Working a helix and its Phe-Pro-Phe turn: changes to a minibinder for 6-carboxy-5,6,7,8-tetrahydropterin synthase

A single tryptophan stands out on this target, on a helix that also carries an arginine and a lysine and runs into a loop reading Phe-Pro-Phe. The target is 6-carboxy-5,6,7,8-tetrahydropterin synthase from Elusimicrobiota, possibly one domain of it. The binder is a 92-residue helical minibinder. Every structure and every verdict here is computed; no experiment stands behind them.

Target sequence: MKKVYLTQCGQFAARHGHGGTLAEASHEHNFHYEITFHGPLNEEGYLIDFRVLQDFFTHKINTRLHHADLNSLFSNPTTETLAIWLFERVQAKFPFVYSVKVAEESDRWIEYRGEE
Starting binder sequence: MSEEELERKMIEVKDFAEDIRWAKSQPGSVEEELAKMDVLENLKQLIAYVERKIAMAREVLAFYPDDEELKEIIALAEEYLAAIKAVYEAKQ

In silico complex, binder last:
Amino acid sequence: MKKVYLTQCGQFAARHGHGGTLAEASHEHNFHYEITFHGPLNEEGYLIDFRVLQDFFTHKINTRLHHADLNSLFSNPTTETLAIWLFERVQAKFPFVYSVKVAEESDRWIEYRGEE
Amino acid sequence: MSEEELERKMIEVKDFAEDIRWAKSQPGSVEEELAKMDVLENLKQLIAYVERKIAMAREVLAFYPDDEELKEIIALAEEYLAAIKAVYEAKQ
């Protein structure tokens, strides 16, 4: 059985603070993510229907995160905790999610592969 | 548990419920797609994730024992868990 990796890229702007001043909490930061799926092709020759994938990211990921205050989702929002949160949200629909990578205005990426 | 922590858990539980509802409303239900795939390890991870969310929902329900929405969420999540466990057991 042939298996493939599919990576969906995206971005959003959100606010967060690490316990700093109010001004730090009010600034938006740009986040980039890459969500990778791994699994076999279906009978039609693809891993995930593009329309299903696009609808998921539009309605479940970007709508929730874009212009959000991440402190309302996490007590300590870090790139690491965001990557874990994203993985778990994606996993609920696409259990074959392989990894989530997140960067906050940086060339450095945090990657989470569902390992505990 | 603080009032702030309880509120965050409530948001998380409701988000989880919406994720399940969305997954079930799509063509090719999660159960049907998973049955066709060689994804045994992914099923273990999903089972554990759903179990954690059910435990969280029960924890929140203890603070709001008459909340009918939370009870419905738990019932939905338990139904979902049973379905993915059945797929997991069939693949072993």

On the target, the tryptophan is Trp85, the arginine Arg89, the lysine Lys93, and the loop Phe94, Pro95 and Phe96. A neighbouring helix offers Phe56, His59 and Lys60. The starting binder has no dependable modelled placement on this surface. Each variant below is compared with the reference, the best design so far.

1. Q: Leucine 46 lies on the binder's helix 3. If I introduce leucine 46 to aspartate, does predicted binding go down?
A: Yes, it is predicted to drop. Neither the reference nor the variant is placed reliably, so no contacts explain the result. The change swaps a greasy side chain for a charged one, and that loss of hydrophobic character may be what hurts. The reference keeps Leu46.

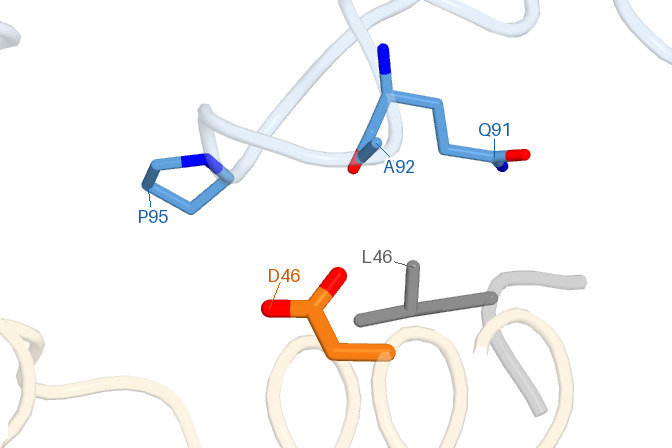
Close-up of leucine 46 to aspartate, with the old side chain in gray, the new one in orange and target residues Gln91, Ala92 and Pro95 in blue. These views use one predicted model apiece and draw its polar contacts as dashes; some don't hold up in repeat predictions, and the text doesn't count them.

2. Q: Alanine 23 is on the binder's helix 1. How does alanine 23 to glutamate look for binding?
A: Poor; binding is predicted to deteriorate. Again neither model gives a trustworthy placement, so the contacts are silent on the cause. What can be said is that a longer, negatively charged side chain is not favored here over a small neutral one. The reference keeps Ala23.

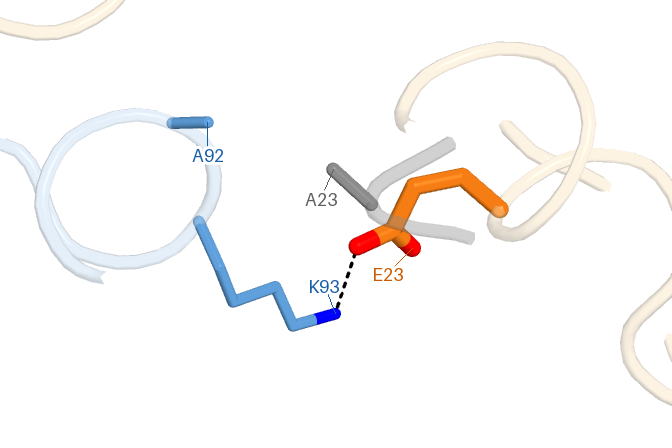
Close-up of alanine 23 to glutamate, with target residues Ala92 and Lys93.

3. Q: Take the same position on helix 1. Is alanine 23 to leucine harmful or helpful?
A: Helpful, apparently: predicted binding improves. The reference has no dependable contact here, whereas the variant's Leu23 lies against the target's Lys93. Leucine is larger and more hydrophobic than alanine, so it probably gains by covering the carbon chain of that lysine. The reference now carries Leu23.

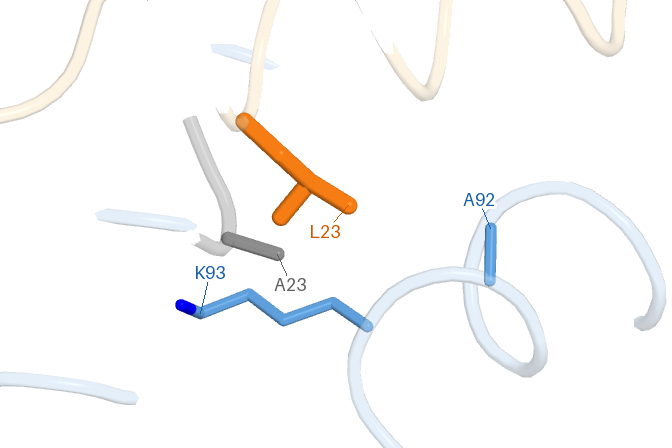
Close-up of alanine 23 to leucine, with target residues Ala92 and Lys93.

4. Q: Isoleucine 11 sits earlier on the binder's helix 1. If I introduce isoleucine 11 to lysine, does predicted binding go down?
A: No, it is predicted to go up. Ile11 makes only slight contact with the target's Leu73 and Ser75. Lys11 hydrogen-bonds to the backbone of Leu73 and rests against Phe74. A long polar side chain can hydrogen-bond where isoleucine's cannot, which probably accounts for the gain. Lys11 joins Leu23 in the reference.

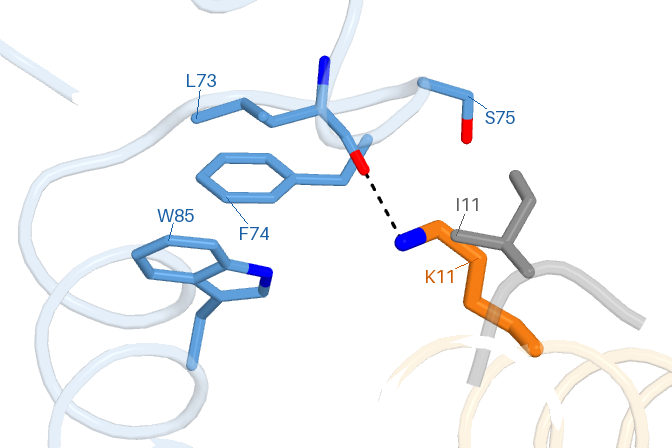
Close-up of isoleucine 11 to lysine, with target residues Leu73, Phe74, Ser75 and Trp85.

5. Q: Tyrosine 49 is on the binder's helix 3. How does tyrosine 49 to threonine look for binding?
A: Unremarkable, with predicted binding about unchanged. Tyr49 packs against the target's Gln91 and Ala92; the smaller Thr49 keeps Gln91, adds a hydrogen bond to it, and loses Ala92. The whole binder also shifts. Its Asp15 trades a salt bridge with Arg89 for one with Arg64 and a hydrogen bond to Trp85, while Trp22 gains Lys93 and Phe16 loses Ala92. These gains and losses may roughly cancel. The reference keeps Tyr49.

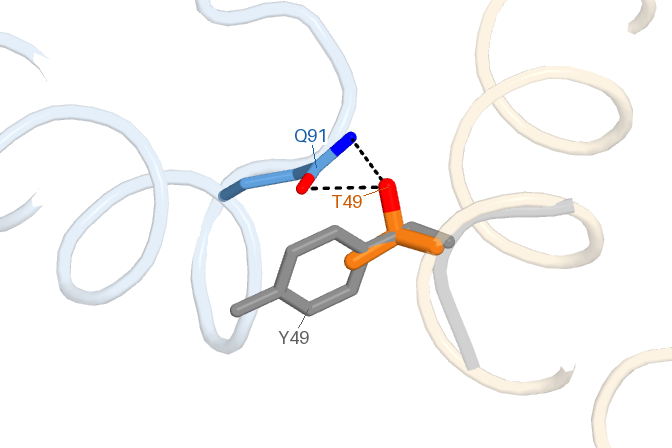
Close-up of tyrosine 49 to threonine, with the old binder laid onto the new pose and target residue Gln91.

6. Q: Two changes on helix 3 come together: tyrosine 49 to asparagine and arginine 52 to leucine. Is the pair harmful or helpful?
A: Harmful, apparently, and by a wide margin in the prediction. In the reference, Tyr49 packs against Gln91 and Ala92 of the target, while Arg52 has no steady contact. The variant has no dependable placement, so those tyrosine contacts can no longer be counted on. The pair removes both an aromatic ring and a positive charge, and nothing here separates their effects. Neither change is kept.

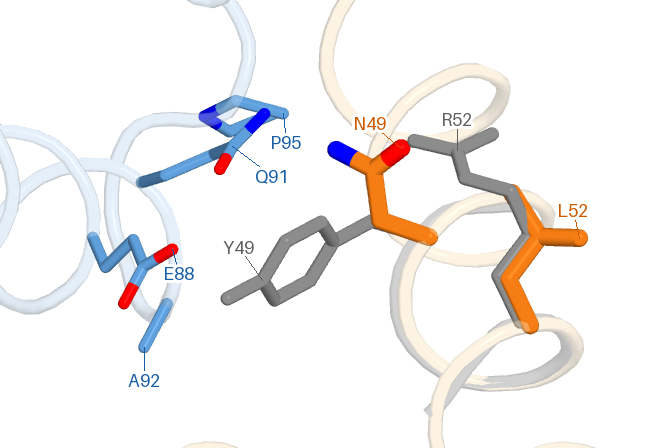
Close-up of tyrosine 49 to asparagine and arginine 52 to leucine, with the variant laid onto the earlier design's pose and target residues Glu88, Gln91, Ala92 and Pro95.

7. Q: Aspartate 15 is on the binder's helix 1. If I introduce aspartate 15 to glutamine, does predicted binding go down?
A: Yes, it is predicted to drop sharply. Asp15 packs against the target's Arg89 and forms a salt bridge with it. Gln15 still packs there, but it is neutral and the salt bridge is gone, which is the likeliest reason for the fall. The binder's Trp22 also loses its contact with His59. The reference keeps Asp15.

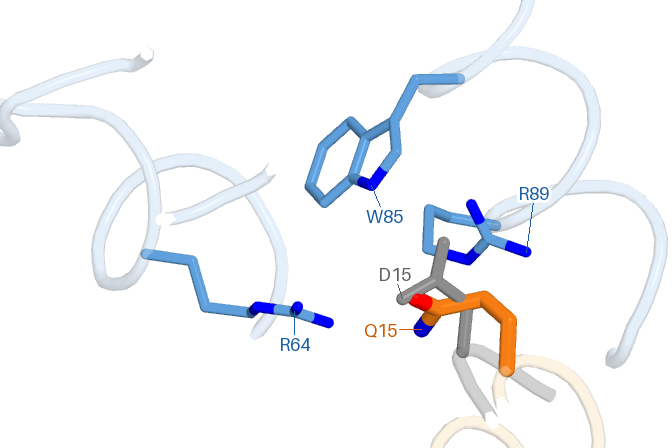
Close-up of aspartate 15 to glutamine, with target residues Arg64, Trp85 and Arg89.

8. Q: Glutamate 33 on helix 2 and tyrosine 80 on helix 4 change together, glutamate 33 to aspartate and tyrosine 80 to methionine. How does the pair look for binding?
A: Poor; binding is predicted to deteriorate greatly. In the reference, Glu33 forms a salt bridge with the target's Lys93, and Tyr80 hydrogen-bonds to the backbone of Ala92. The variant has no reliable placement, so neither contact can be relied on. Methionine cannot replace tyrosine's hydroxyl, and aspartate is shorter than glutamate; either could matter, and the pair does not say which. Both original residues stay.

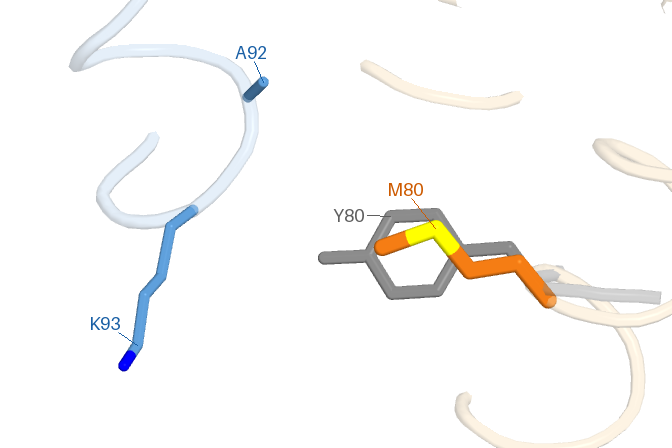
Close-up of tyrosine 80 to methionine, with the variant laid onto the earlier design's pose and target residues Ala92 and Lys93.

9. Q: Aspartate 38 lies in the loop between the binder's helices 2 and 3. Is aspartate 38 to asparagine harmful or helpful?
A: Helpful, apparently, with a large predicted gain. Yet the local contacts shrink: Asp38 packs against and hydrogen-bonds to the target's Asn42, while the binder's Asn38 only grazes Pro95 and Phe96. The gains appear elsewhere. Glu12 forms a salt bridge with Arg89, Asp15 hydrogen-bonds to Trp85, and Tyr49 hydrogen-bonds to the backbone of Glu88, although Glu33 loses its salt bridge with Lys93. Removing the negative charge perhaps lets the binder settle better. The reference now carries Asn38.

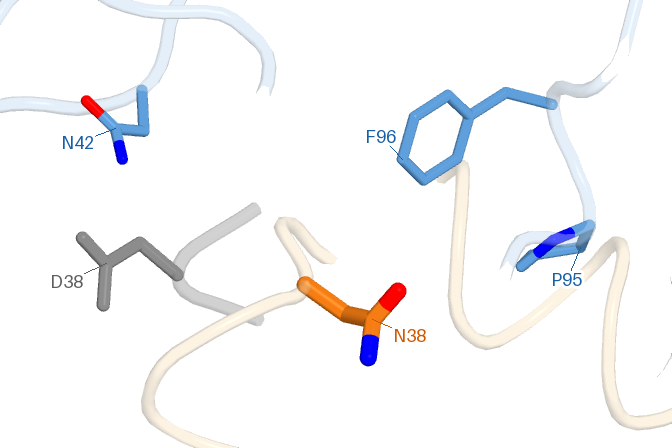
Close-up of aspartate 38 to asparagine, with target residues Asn42, Pro95 and Phe96.

10. Q: Arginine 52 on helix 3 is now changed alone. If I introduce arginine 52 to isoleucine, does predicted binding go down?
A: Yes, it is predicted to drop far. Arg52 only brushes the target's Gln91, and the variant has no dependable placement at all. So slight a contact does not explain so large a loss. Replacing a charged side chain with a hydrophobic one may be part of it. The reference keeps Arg52.

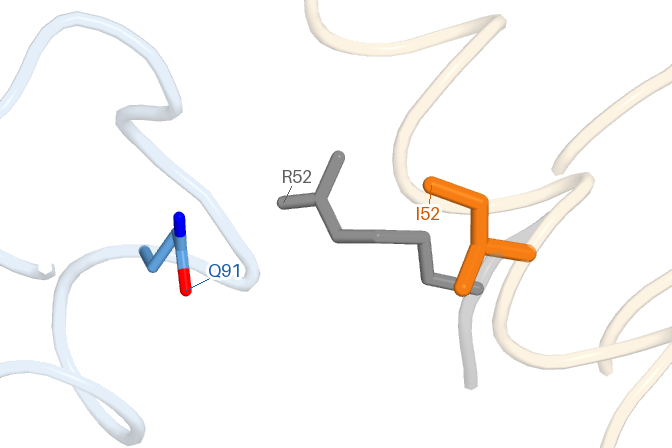
Close-up of arginine 52 to isoleucine, with target residue Gln91.

11. Q: The reference has changed since position 15 was last examined. How does aspartate 15 to glutamine look for binding in this setting?
A: Poor; binding is again predicted to deteriorate greatly. Asp15 now hydrogen-bonds to Trp85 as well as packing against and salt-bridging Arg89. Gln15 hydrogen-bonds to Trp85, Arg89 and the backbone of Leu73, yet still has no salt bridge. Lys11 loses its own hydrogen bond to that backbone, and Glu12 no longer packs against Glu88. More hydrogen bonds apparently do not make up for the missing charge. Asp15 stays.

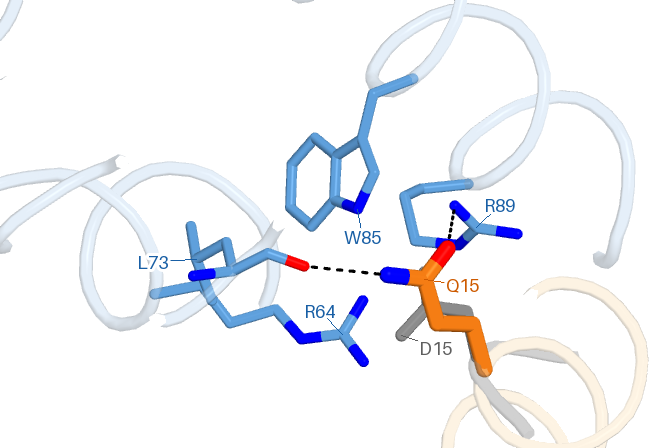
Close-up of aspartate 15 to glutamine in the newer reference, with target residues Arg64, Leu73, Trp85 and Arg89.

12. Q: Tryptophan 22 is on the binder's helix 1. Is tryptophan 22 to glutamate harmful or helpful?
A: Harmful, apparently, with a large predicted loss. Trp22 packs against Phe56, His59 and Lys60 of the target. Glu22 keeps only Lys60 and adds a salt bridge with Arg64. One new charge pair probably cannot repay the lost aromatic surface. The reference keeps Trp22.

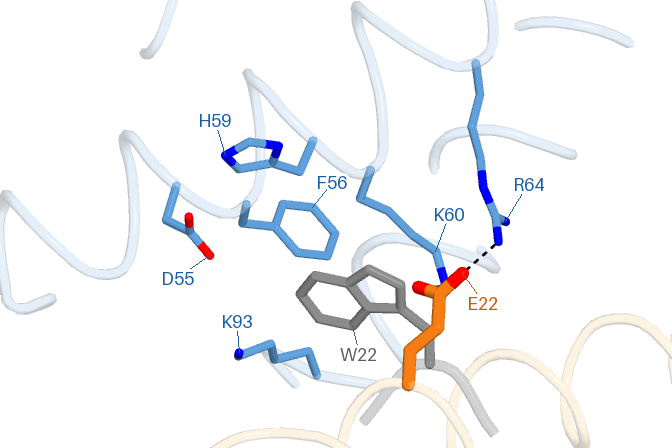
Close-up of tryptophan 22 to glutamate, with target residues Asp55, Phe56, His59, Lys60, Arg64 and Lys93.

13. Q: Glutamine 45 is on the binder's helix 3. If I introduce glutamine 45 to glycine, does predicted binding go down?
A: Yes, it is predicted to drop steeply. Gln45 packs against the target's Pro95, and the variant has no reliable placement. Glycine has no side chain with which to cover that proline, a likely part of the loss. The reference keeps Gln45.

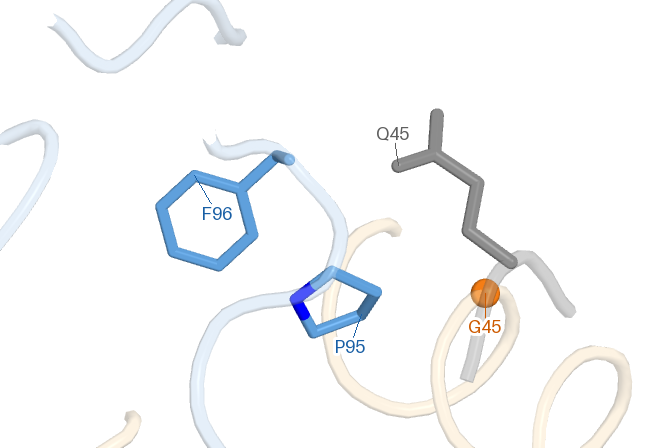
Close-up of glutamine 45 to glycine, with target residues Pro95 and Phe96.

14. Q: Asparagine 42 of the binder, not to be confused with the target's Asn42, is on helix 3. How does asparagine 42 to arginine look for binding?
A: Poor; binding is predicted to deteriorate greatly. The binder's Asn42 packs against the target's Phe96. Arg42 instead hydrogen-bonds to the backbone of Val97, and the binder shifts. Trp22 gains Lys93, Met37 gains Pro95 and Tyr49 gains Glu88, but Lys11 loses its hydrogen bond to the backbone of Leu73 and Glu12 moves away from Glu88. A bulky charged side chain probably does not suit this spot. The binder's Asn42 stays.

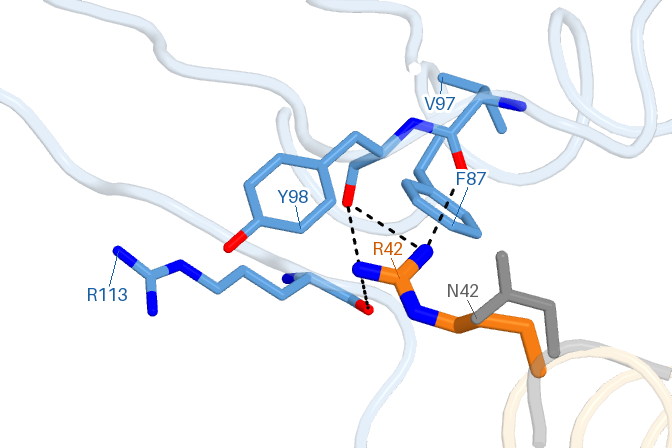
Close-up of asparagine 42 to arginine, with the old binder laid onto the new pose and target residues Phe87, Val97, Tyr98 and Arg113.

15. Q: Two changes on helix 3 are made at once: asparagine 42 to glycine and tyrosine 49 to isoleucine. Is the pair harmful or helpful?
A: Helpful, apparently: predicted binding improves. Gly42 only skims Pro95 and Phe96, where Asn42 packs against Phe96. Ile49 keeps Gln91 but gives up Ala92 and the tyrosine's hydrogen bonds to Glu88. In exchange, the binder's Glu41 and Gln45 both pack against Phe96, and Gln45 hydrogen-bonds to its backbone. The small glycine may leave room for those neighbours, though the two changes are not separated. The reference takes both.

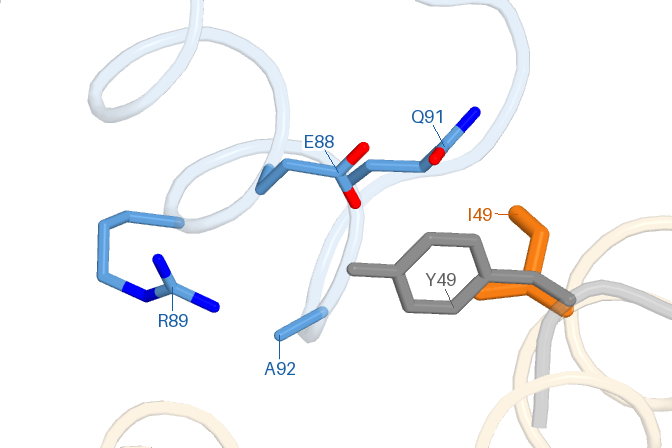
Close-up of tyrosine 49 to isoleucine, with target residues Glu88, Arg89, Gln91 and Ala92.

16. Q: Position 38, in the loop, is put back to its original residue. If I introduce asparagine 38 to aspartate, does predicted binding go down?
A: Yes, it is predicted to drop far. Asn38 packs against the target's Pro95, and the variant has no dependable placement. This mirrors the earlier gain from the opposite change, and suggests that a negative charge is poorly suited here. The reference keeps Asn38.

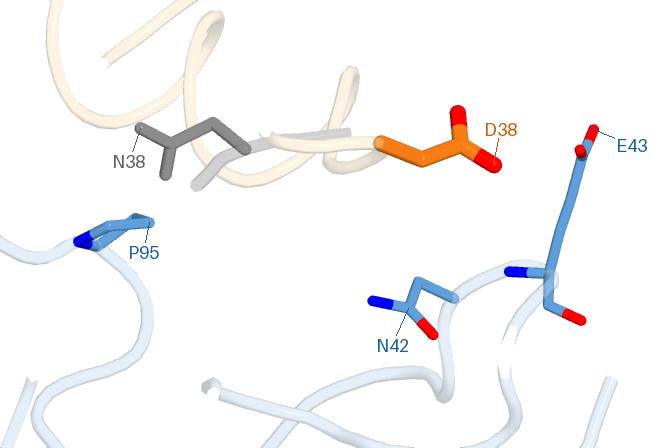
Close-up of asparagine 38 to aspartate, with the variant laid onto the earlier design's pose and target residues Asn42, Glu43 and Pro95.

The best design overall is therefore the variant with Gly42 and Ile49, which also carries Lys11, Leu23 and Asn38. It is predicted to bind far better than the starting binder, and its modelled placement is a confident one.

Final binder sequence: MSEEELERKMKEVKDFAEDIRWLKSQPGSVEEELAKMNVLEGLKQLIAIVERKIAMAREVLAFYPDDEELKEIIALAEEYLAAIKAVYEAKQ

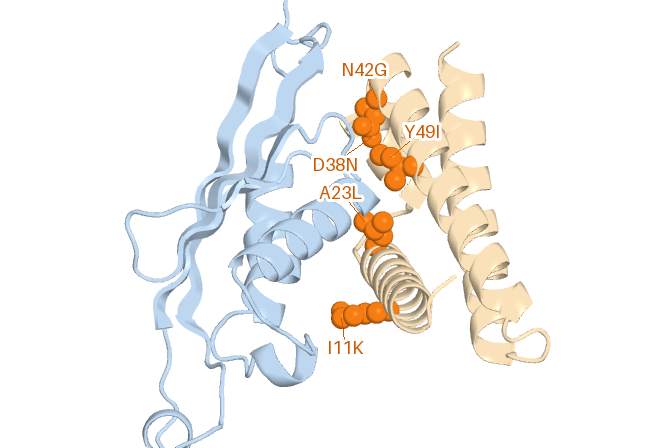
The whole final complex, with the target in pale blue, the binder in pale orange and the side chains that differ from the start as orange spheres.

What does this target want from a binder? The predictions favor a first helix that combines charge with hydrophobic surface. Position 15 should be aspartate, facing Arg89 and Trp85; glutamine fails there in two settings. Position 22 wants a broad aromatic side chain against Phe56, His59 and Lys60, and position 23 a leucine against Lys93, rather than alanine or glutamate. Position 11 favors lysine, which reaches the backbone of Leu73.

Around Phe94, Pro95 and Phe96, the predictions favor leucine at 46, a glutamine at 45 that can cover the loop, and a neutral asparagine at 38. Aspartate is disfavored at 38 and 46, as is glycine at 45. At 42, arginine is disfavored; glycine appears in the best design, but only alongside Ile49, so its own share is unknown. Position 49 tolerates threonine and accepts isoleucine in that pair, so tyrosine is not essential. Arginine at 52 is worth keeping, though its contacts do not fully show why. Tyr80 and Glu33 are also safer left alone, since changing them together is costly. Asp19, which pairs with Lys60 and Arg89 in the final model, and Lys53, which pairs with Glu88, look useful too, but no variant tests them.